The surface our binder covers is a largely helical patch of FliT, a flagellar protein from Bacillaceae, where leucines lie among lysines and glutamates. The binder is a nanobody, numbered sequentially along its chain and not by an antibody scheme. Every structure and every effect on binding here is computed, not measured.

The target: MNRLLPYRSLSLQLIELINTSSEEKRDEQIQEIERILEERQAVLANAIPPFSDEEKTTGLLLLGLEKQVTEKLSTIKRDIQKDIKQLQSKKQGNQAYVNPYQSLATDGYFYDKRK

The starting nanobody: QVQLVESGGGLVQAGDSLRLSCAASGRTSGIYITAWFRQAPGKEREFVAAINLLLGMTYYADSVRGRFTISKDNAKNTVNLRMNSLKSEDTAIYYCAAGDGSDNFNPYNPGSYSYWGQGTQVTVSS

Here is the predicted structure of the unmutated complex.
Amino acid sequence: MNRLLPYRSLSLQLIELINTSSEEKRDEQIQEIERILEERQAVLANAIPPFSDEEKTTGLLLLGLEKQVTEKLSTIKRDIQKDIKQLQSKKQGNQAYVNPYQSLATDGYFYDKRK
Amino acid sequence: QVQLVESGGGLVQAGDSLRLSCAASGRTSGIYITAWFRQAPGKEREFVAAINLLLGMTYYADSVRGRFTISKDNAKNTVNLRMNSLKSEDTAIYYCAAGDGSDNFNPYNPGSYSYWGQGTQVTVSS
Repeated sequence: MNRLLPYRSLSLQLIELINTSSEEKRDEQIQEIERILEERQAVLANAIPPFSDEEKTTGLLLLGLEKQVTEKLSTIKRDIQKDIKQLQSKKQGNQAYVNPYQSLATDGYFYDKRK
Repeated sequence: QVQLVESGGGLVQAGDSLRLSCAASGRTSGIYITAWFRQAPGKEREFVAAINLLLGMTYYADSVRGRFTISKDNAKNTVNLRMNSLKSEDTAIYYCAAGDGSDNFNPYNPGSYSYWGQGTQVTVSS
């Protein structure tokens, strides 16, 4: 049994989600990204030592996939931050803009804190 | 753009223990695997141990399995090699190496690693 195959599948789903999502559905995109990230963490929490040789081989292949995930998440983080700045600069000052993306932009779900 | 600094080497007696540490600085966000290699006088550089920093998996050379333990210290942001039951055959310069796990990455092959420390001497006397 290879306990890391679900992590691989979730990572591929995340990449596909980011590649195919549009700006028009940003809130739904963020919610789905967060769900997938949480599911990935749950897989890692259950994948405790000892690891099989197959799992160790899969783990090496996942490093390249993780690099792609990290790059995709960084790109969308920058896009969200740019959108927030543009909205803030266009405000007439009458209503506070609530940033629905702050957890994605500042959370540790996709940075190297787990190391 | 990553700098690796080893520490903890020295002279010990056979049967003793040592702990080596590898500290990384610079742009470390793309580093997903760290390894120890060693080179004895007159020999080729050989793999000792590696740790997959994303998943915590460890890899060991047969000659050190059961005696050496590689681990990550998240508080100090170091990768450590605890060496127990040292033998004279363990005498070598020990190097820390780091890589990003790109395609065709082979943790046992020094050519797969992009960043290297300058090494720390471990000498085990009989």

At the outset, the binder's CDR2 lies across the target's Leu4, Phe51 and the helix from Lys56 to Leu63, while CDR1 and CDR3 reach toward Lys67. Each mutant is compared with the template, the best design so far.

Does T58W with G101R strengthen binding? No, predicted binding gets weaker. The binder's Thr58 and Gly101 use their backbones to hydrogen-bond with the target's Lys56 and Gly64. Both bonds disappear, while the tryptophan rests on the target's Pro49 and the arginine only grazes the like-charged Lys67. Either substitution could be responsible.

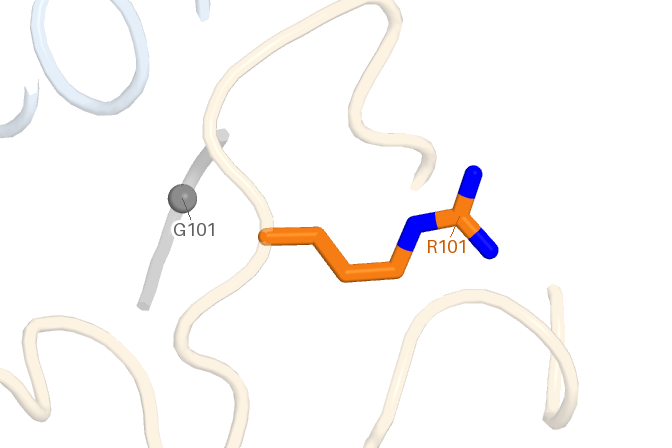
G101R, with the old binder laid onto the new pose and no target residue near enough to draw; in close-ups, old side chains are gray, new ones orange and target residues blue. The close-ups each come from a single predicted structure, whose polar contacts are dashed; only those that persist from model to model count as bonds in the text.

What is your view: does Y59V make the binder stick better? No, predicted binding is far worse. Tyr59 in CDR2 lies against the target's Lys56 and Leu60 and hydrogen-bonds to the Lys56 backbone. Valine has neither the reach nor the hydroxyl, which may be why the mutant finds no reliable placement.

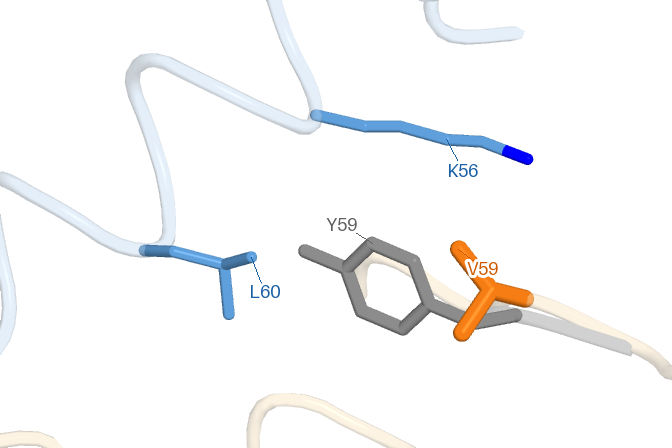
Y59V laid onto the template's pose, beside the target's Lys56 and Leu60.

Does the N52S, Y59E mutant bind less well than the template? Yes, it is predicted to bind far less well, again without a dependable pose. The binder's Asn52 normally touches the target's Leu63 and bonds to the Gly59 backbone. Losing the tyrosine ring could suffice as an explanation, though serine may contribute.

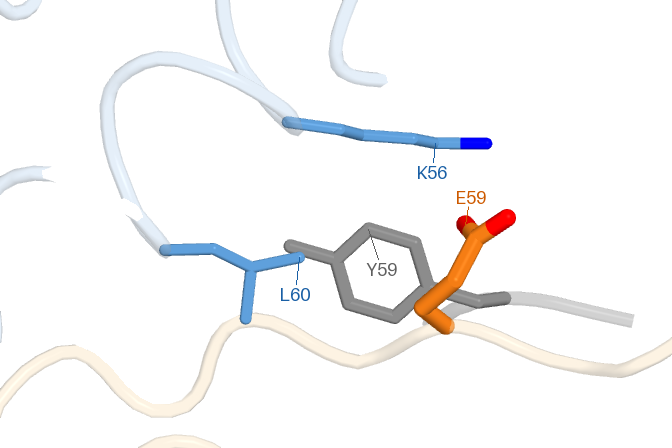
Y59E beside the target's Lys56 and Leu60.

Is the M57I mutant a weaker or stronger partner? Stronger, the model suggests, and it becomes the template. Methionine at this CDR2 position touches the target's Leu4, Phe51, Glu55, Lys56 and Gly59; the shorter, branched isoleucine keeps only Phe51 and Lys56. The binder's Leu54 gains the target's Tyr7, but Thr58 loses its backbone bond, so the contacts do not readily explain the gain.

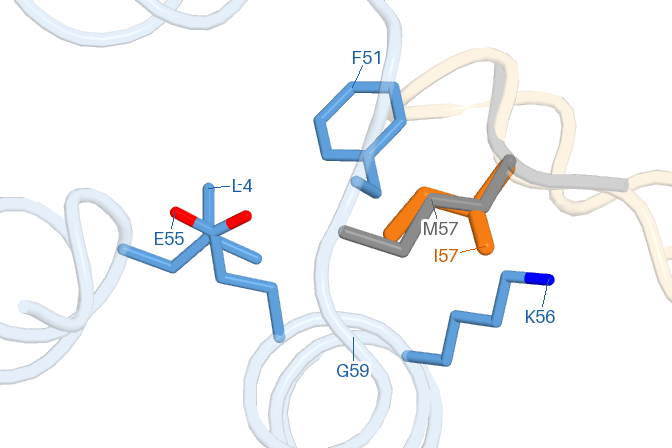
M57I among the target's Leu4, Phe51, Glu55, Lys56 and Gly59.

True or false: with G30F and Y32N, the binder no longer binds as well as the template? False; predicted binding is about equal, and the template stays. The pose shifts, and Phe30 in CDR1 meets the target's Thr70 and Glu71, where glycine had no steady contact. Asn32 keeps the target's Glu66 and hydrogen-bonds to Lys113, but gives up the tyrosine's hold on Leu63, Lys67 and Thr70.

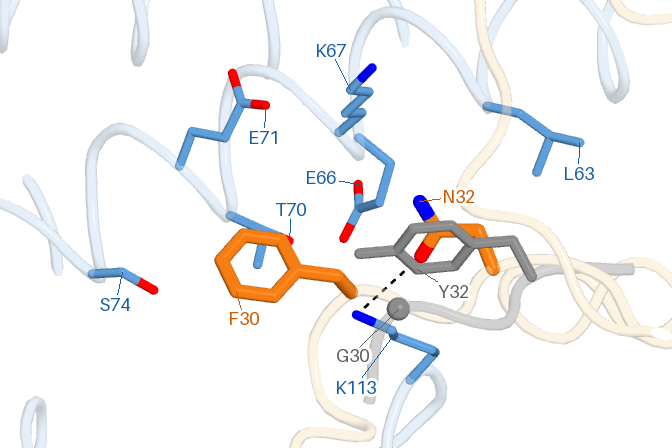
G30F and Y32N with the target's Leu63, Glu66, Lys67, Thr70, Glu71, Ser74 and Lys113.

Does G30F alone strengthen binding? No, computed binding stays about the same, so we keep the template. The ring settles on the target's Thr70 as the pose shifts. A new contact need not bring a net benefit.

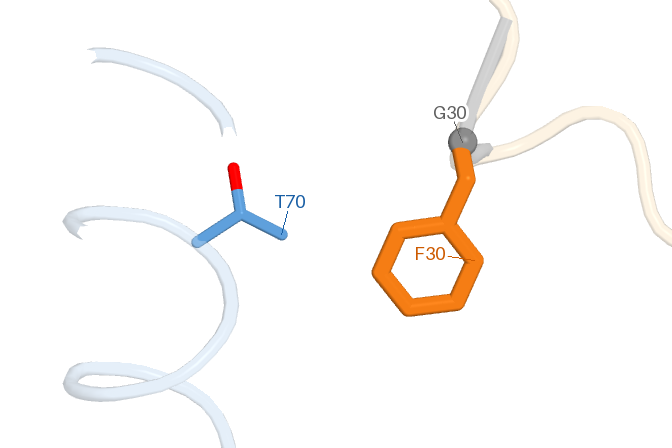
G30F beside the target's Thr70.

Would you expect L53V to make the binder stick better? The prediction is that binding worsens. Neither side chain at this CDR2 position steadily touches the target, so the effect is probably indirect. The binder's Ile33 loses the target's Leu63, and its Leu55 trades Leu4 for Tyr7 and Leu62.

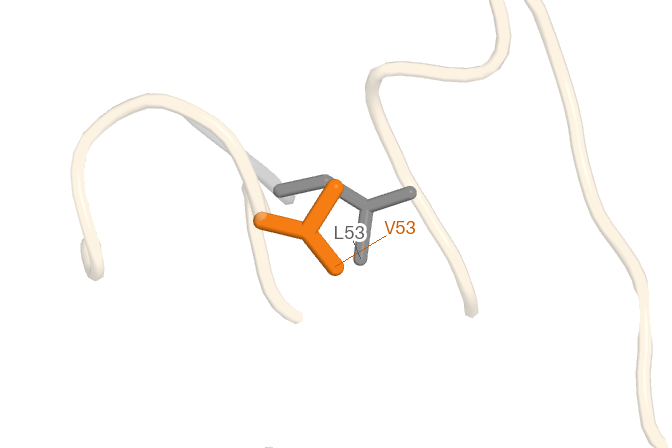
L53V, with no target residue near enough to draw.

Does the I57L, D103G mutant bind less well? Yes, according to the prediction. Leu57 keeps the target's Phe51 and adds Leu4 and Gly59, but loses Lys56, while the binder's Leu54 leaves Tyr7. In CDR3, Asp103 only brushes the target's Gly64, and glycine has no steady contact. We cannot separate the altered packing from a possibly looser loop.

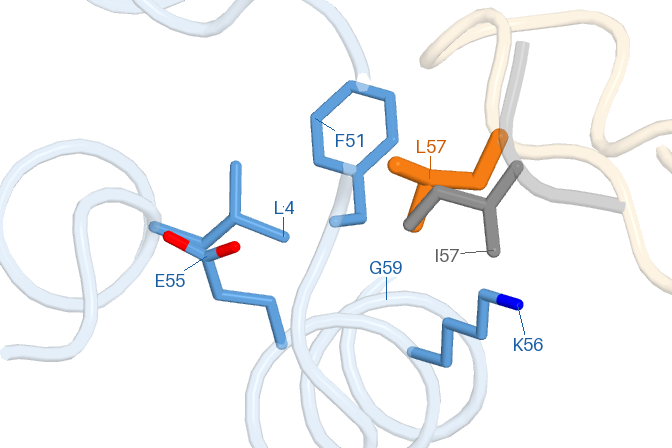
I57L among the target's Leu4, Phe51, Glu55, Lys56 and Gly59.

Is the N52L, D100E mutant a weaker or stronger partner? Stronger in the model, and both substitutions enter the template. Leu52 replaces asparagine's hydrogen bond with nonpolar packing against the target's Gly59 and Leu63. Glu100 loses aspartate's salt bridge to the target's Lys67. As the pose shifts, the binder's Leu54 reaches Leu44 and its Phe105 reaches Leu63, so hydrophobic gains plausibly outweigh the polar losses.

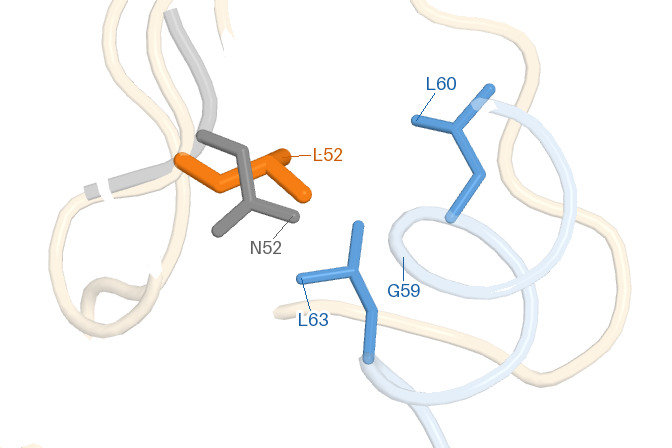
N52L beside the target's Gly59, Leu60 and Leu63.

True or false: with I57S and Y59A, the binder falls behind the template? True, predicted binding is far weaker, and no convincing pose emerges. These small side chains presumably cannot cover the target's Phe51, Lys56 and Leu60 as isoleucine and tyrosine do.

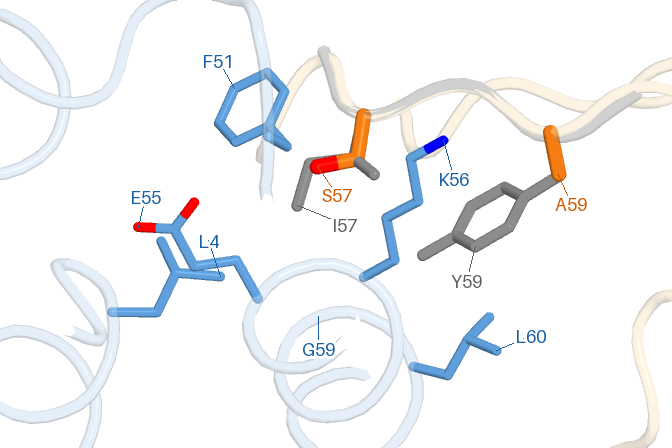
I57S and Y59A laid onto the template's pose, with the target's Leu4, Phe51, Glu55, Lys56, Gly59 and Leu60.

Does Y32N with L53V strengthen binding? Yes, predicted binding improves, and both carry forward. Asn32 keeps the target's Glu66 but loses Lys67 and the bond to Thr70, and Val53 has no steady contact. Meanwhile the binder's Leu55 gains Tyr7 and its Glu100 settles against Lys67. Neither substitution helped earlier, so their value seems to depend on the surrounding residues.

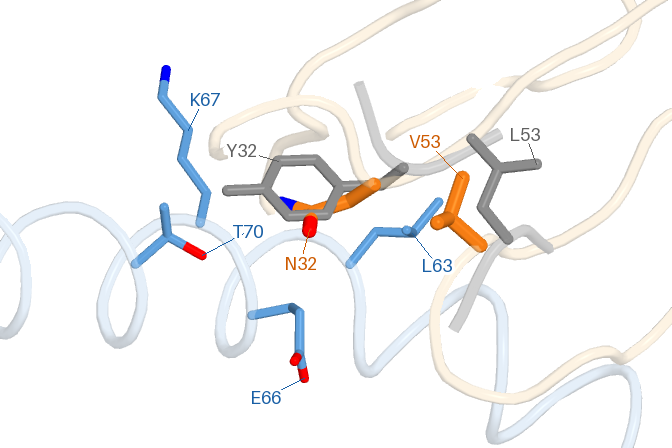
Y32N and L53V, with the target's Leu63, Glu66, Lys67 and Thr70.

What do you think: does G30F with I57M make the binder stick better? Yes, modelled binding improves, giving a new template. Phe30 covers the target's Thr70 and Ser74, where glycine merely skimmed Thr70, and Met57 regains Leu4 and Glu55. In the shifted pose, the binder's Leu54 adds Leu62, and its Leu55 exchanges Tyr7 for Ala47 and Phe51. This broader packing may explain the gain, but neither substitution can claim it alone.

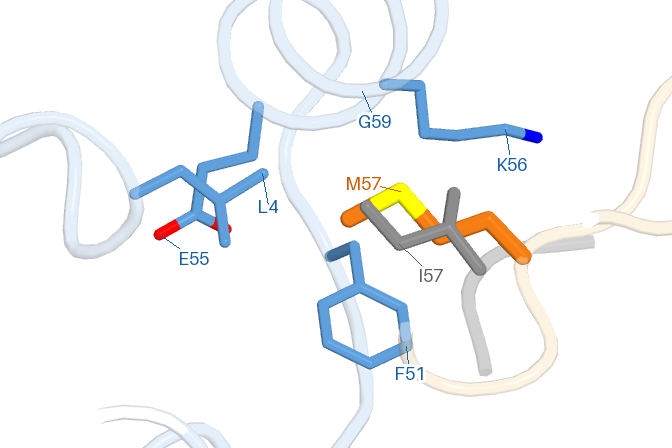
I57M among the target's Leu4, Phe51, Glu55, Lys56 and Gly59.

Does the N32L, L52I mutant bind less well? Yes, the computation says so. Leu32 presses on the target's Leu63, Glu66 and Lys67, which asparagine only grazes, and Ile52 adds Leu60. However, the binder's Leu54 loses Leu62, and its Leu55 loses Leu44 and Ala47. Local gains seem to come at the expense of the CDR2 tip.

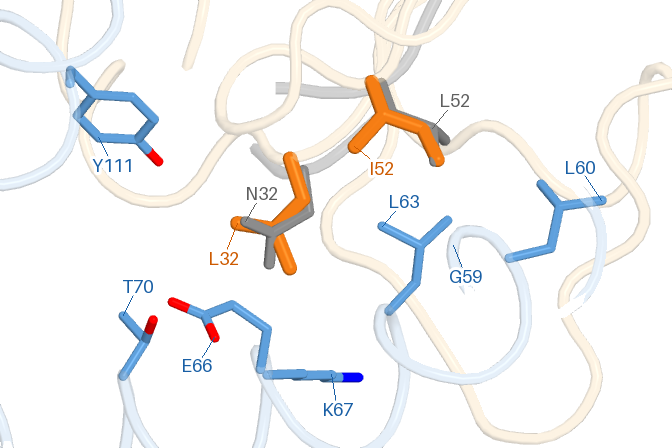
N32L and L52I with the target's Gly59, Leu60, Leu63, Glu66, Lys67, Thr70 and Tyr111.

Is the S29I, M57F mutant a weaker or stronger partner? Far weaker, by prediction. Ile29, like serine, hardly meets the target. Phe57 keeps methionine's contacts and adds the target's Gly59, yet the binder's Leu54 loses Leu62, and its Leu55 loses Ala47 and Phe51. The rigid ring may displace its neighbors, though it is not tested alone.

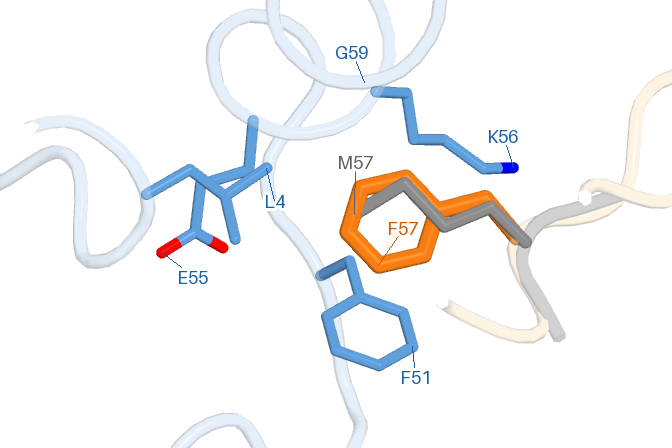
M57F among the target's Leu4, Phe51, Glu55, Lys56 and Gly59.

True or false: with E100Y and G101A, the binder no longer matches the template? True, it is predicted to bind far less well. Tyr100 still lies on the target's Lys67 and removes a like-charge approach to Glu71, while Ala101 packs against Leu63. But the pose shifts, the binder's Phe30 leaves Thr70 and Ser74, and its Ser102 loses a backbone bond to Gly64. The added bulk may not fit here.

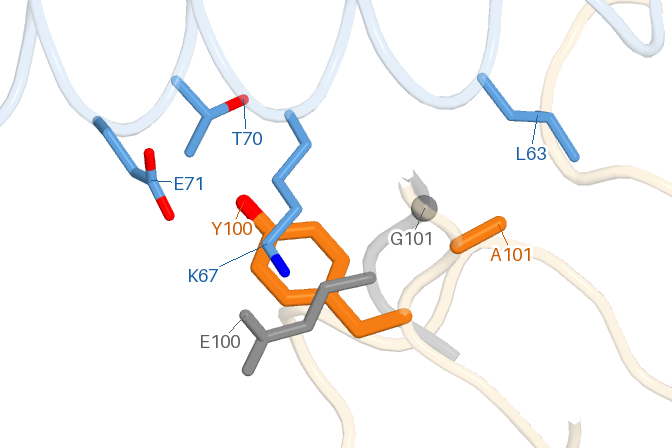
E100Y and G101A with the target's Leu63, Lys67, Thr70 and Glu71.

The best design overall carries G30F, Y32N, N52L, L53V and D100E, with methionine restored at 57. It has a confidently modelled interface and is predicted to bind far better than the start.

Its sequence: QVQLVESGGGLVQAGDSLRLSCAASGRTSFINITAWFRQAPGKEREFVAAILVLLGMTYYADSVRGRFTISKDNAKNTVNLRMNSLKSEDTAIYYCAAGEGSDNFNPYNPGSYSYWGQGTQVTVSS

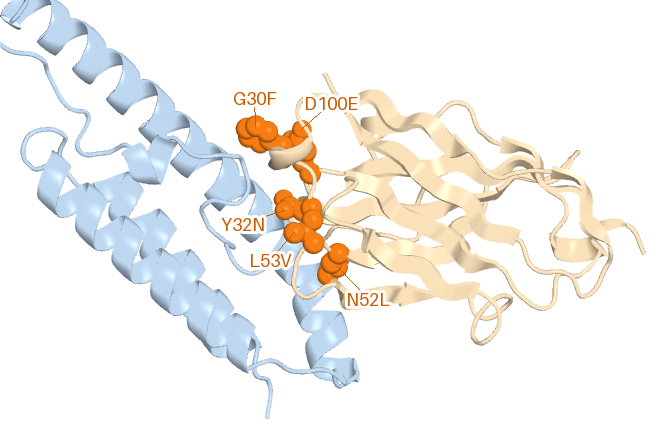
The final complex, with the target pale blue, the binder pale orange and side chains that differ from the start as orange spheres.

What, then, does this target want? The predictions favor a hydrophobic CDR2: leucine at 52 over the target's Gly59 and Leu63, leucines at 54 and 55 against Tyr7, Leu44, Ala47, Phe51 and Leu62, and methionine or isoleucine at 57, depending on context. They most consistently favor the binder's Tyr59, which offers Lys56 and Leu60 a ring and the Lys56 backbone a hydrogen bond.

Around that core, the favored design puts Phe30 on the target's Thr70 and Ser74, Ile33 and Phe105 on Leu63, and an acidic residue at 100 beside Lys67, with glycine at 101 and a CDR3 backbone bond to Gly64. The predictions argue against replacing Tyr59 with small or acidic residues, enlarging Gly101, or buying new contacts at the cost of those made by the binder's Leu54 and Leu55.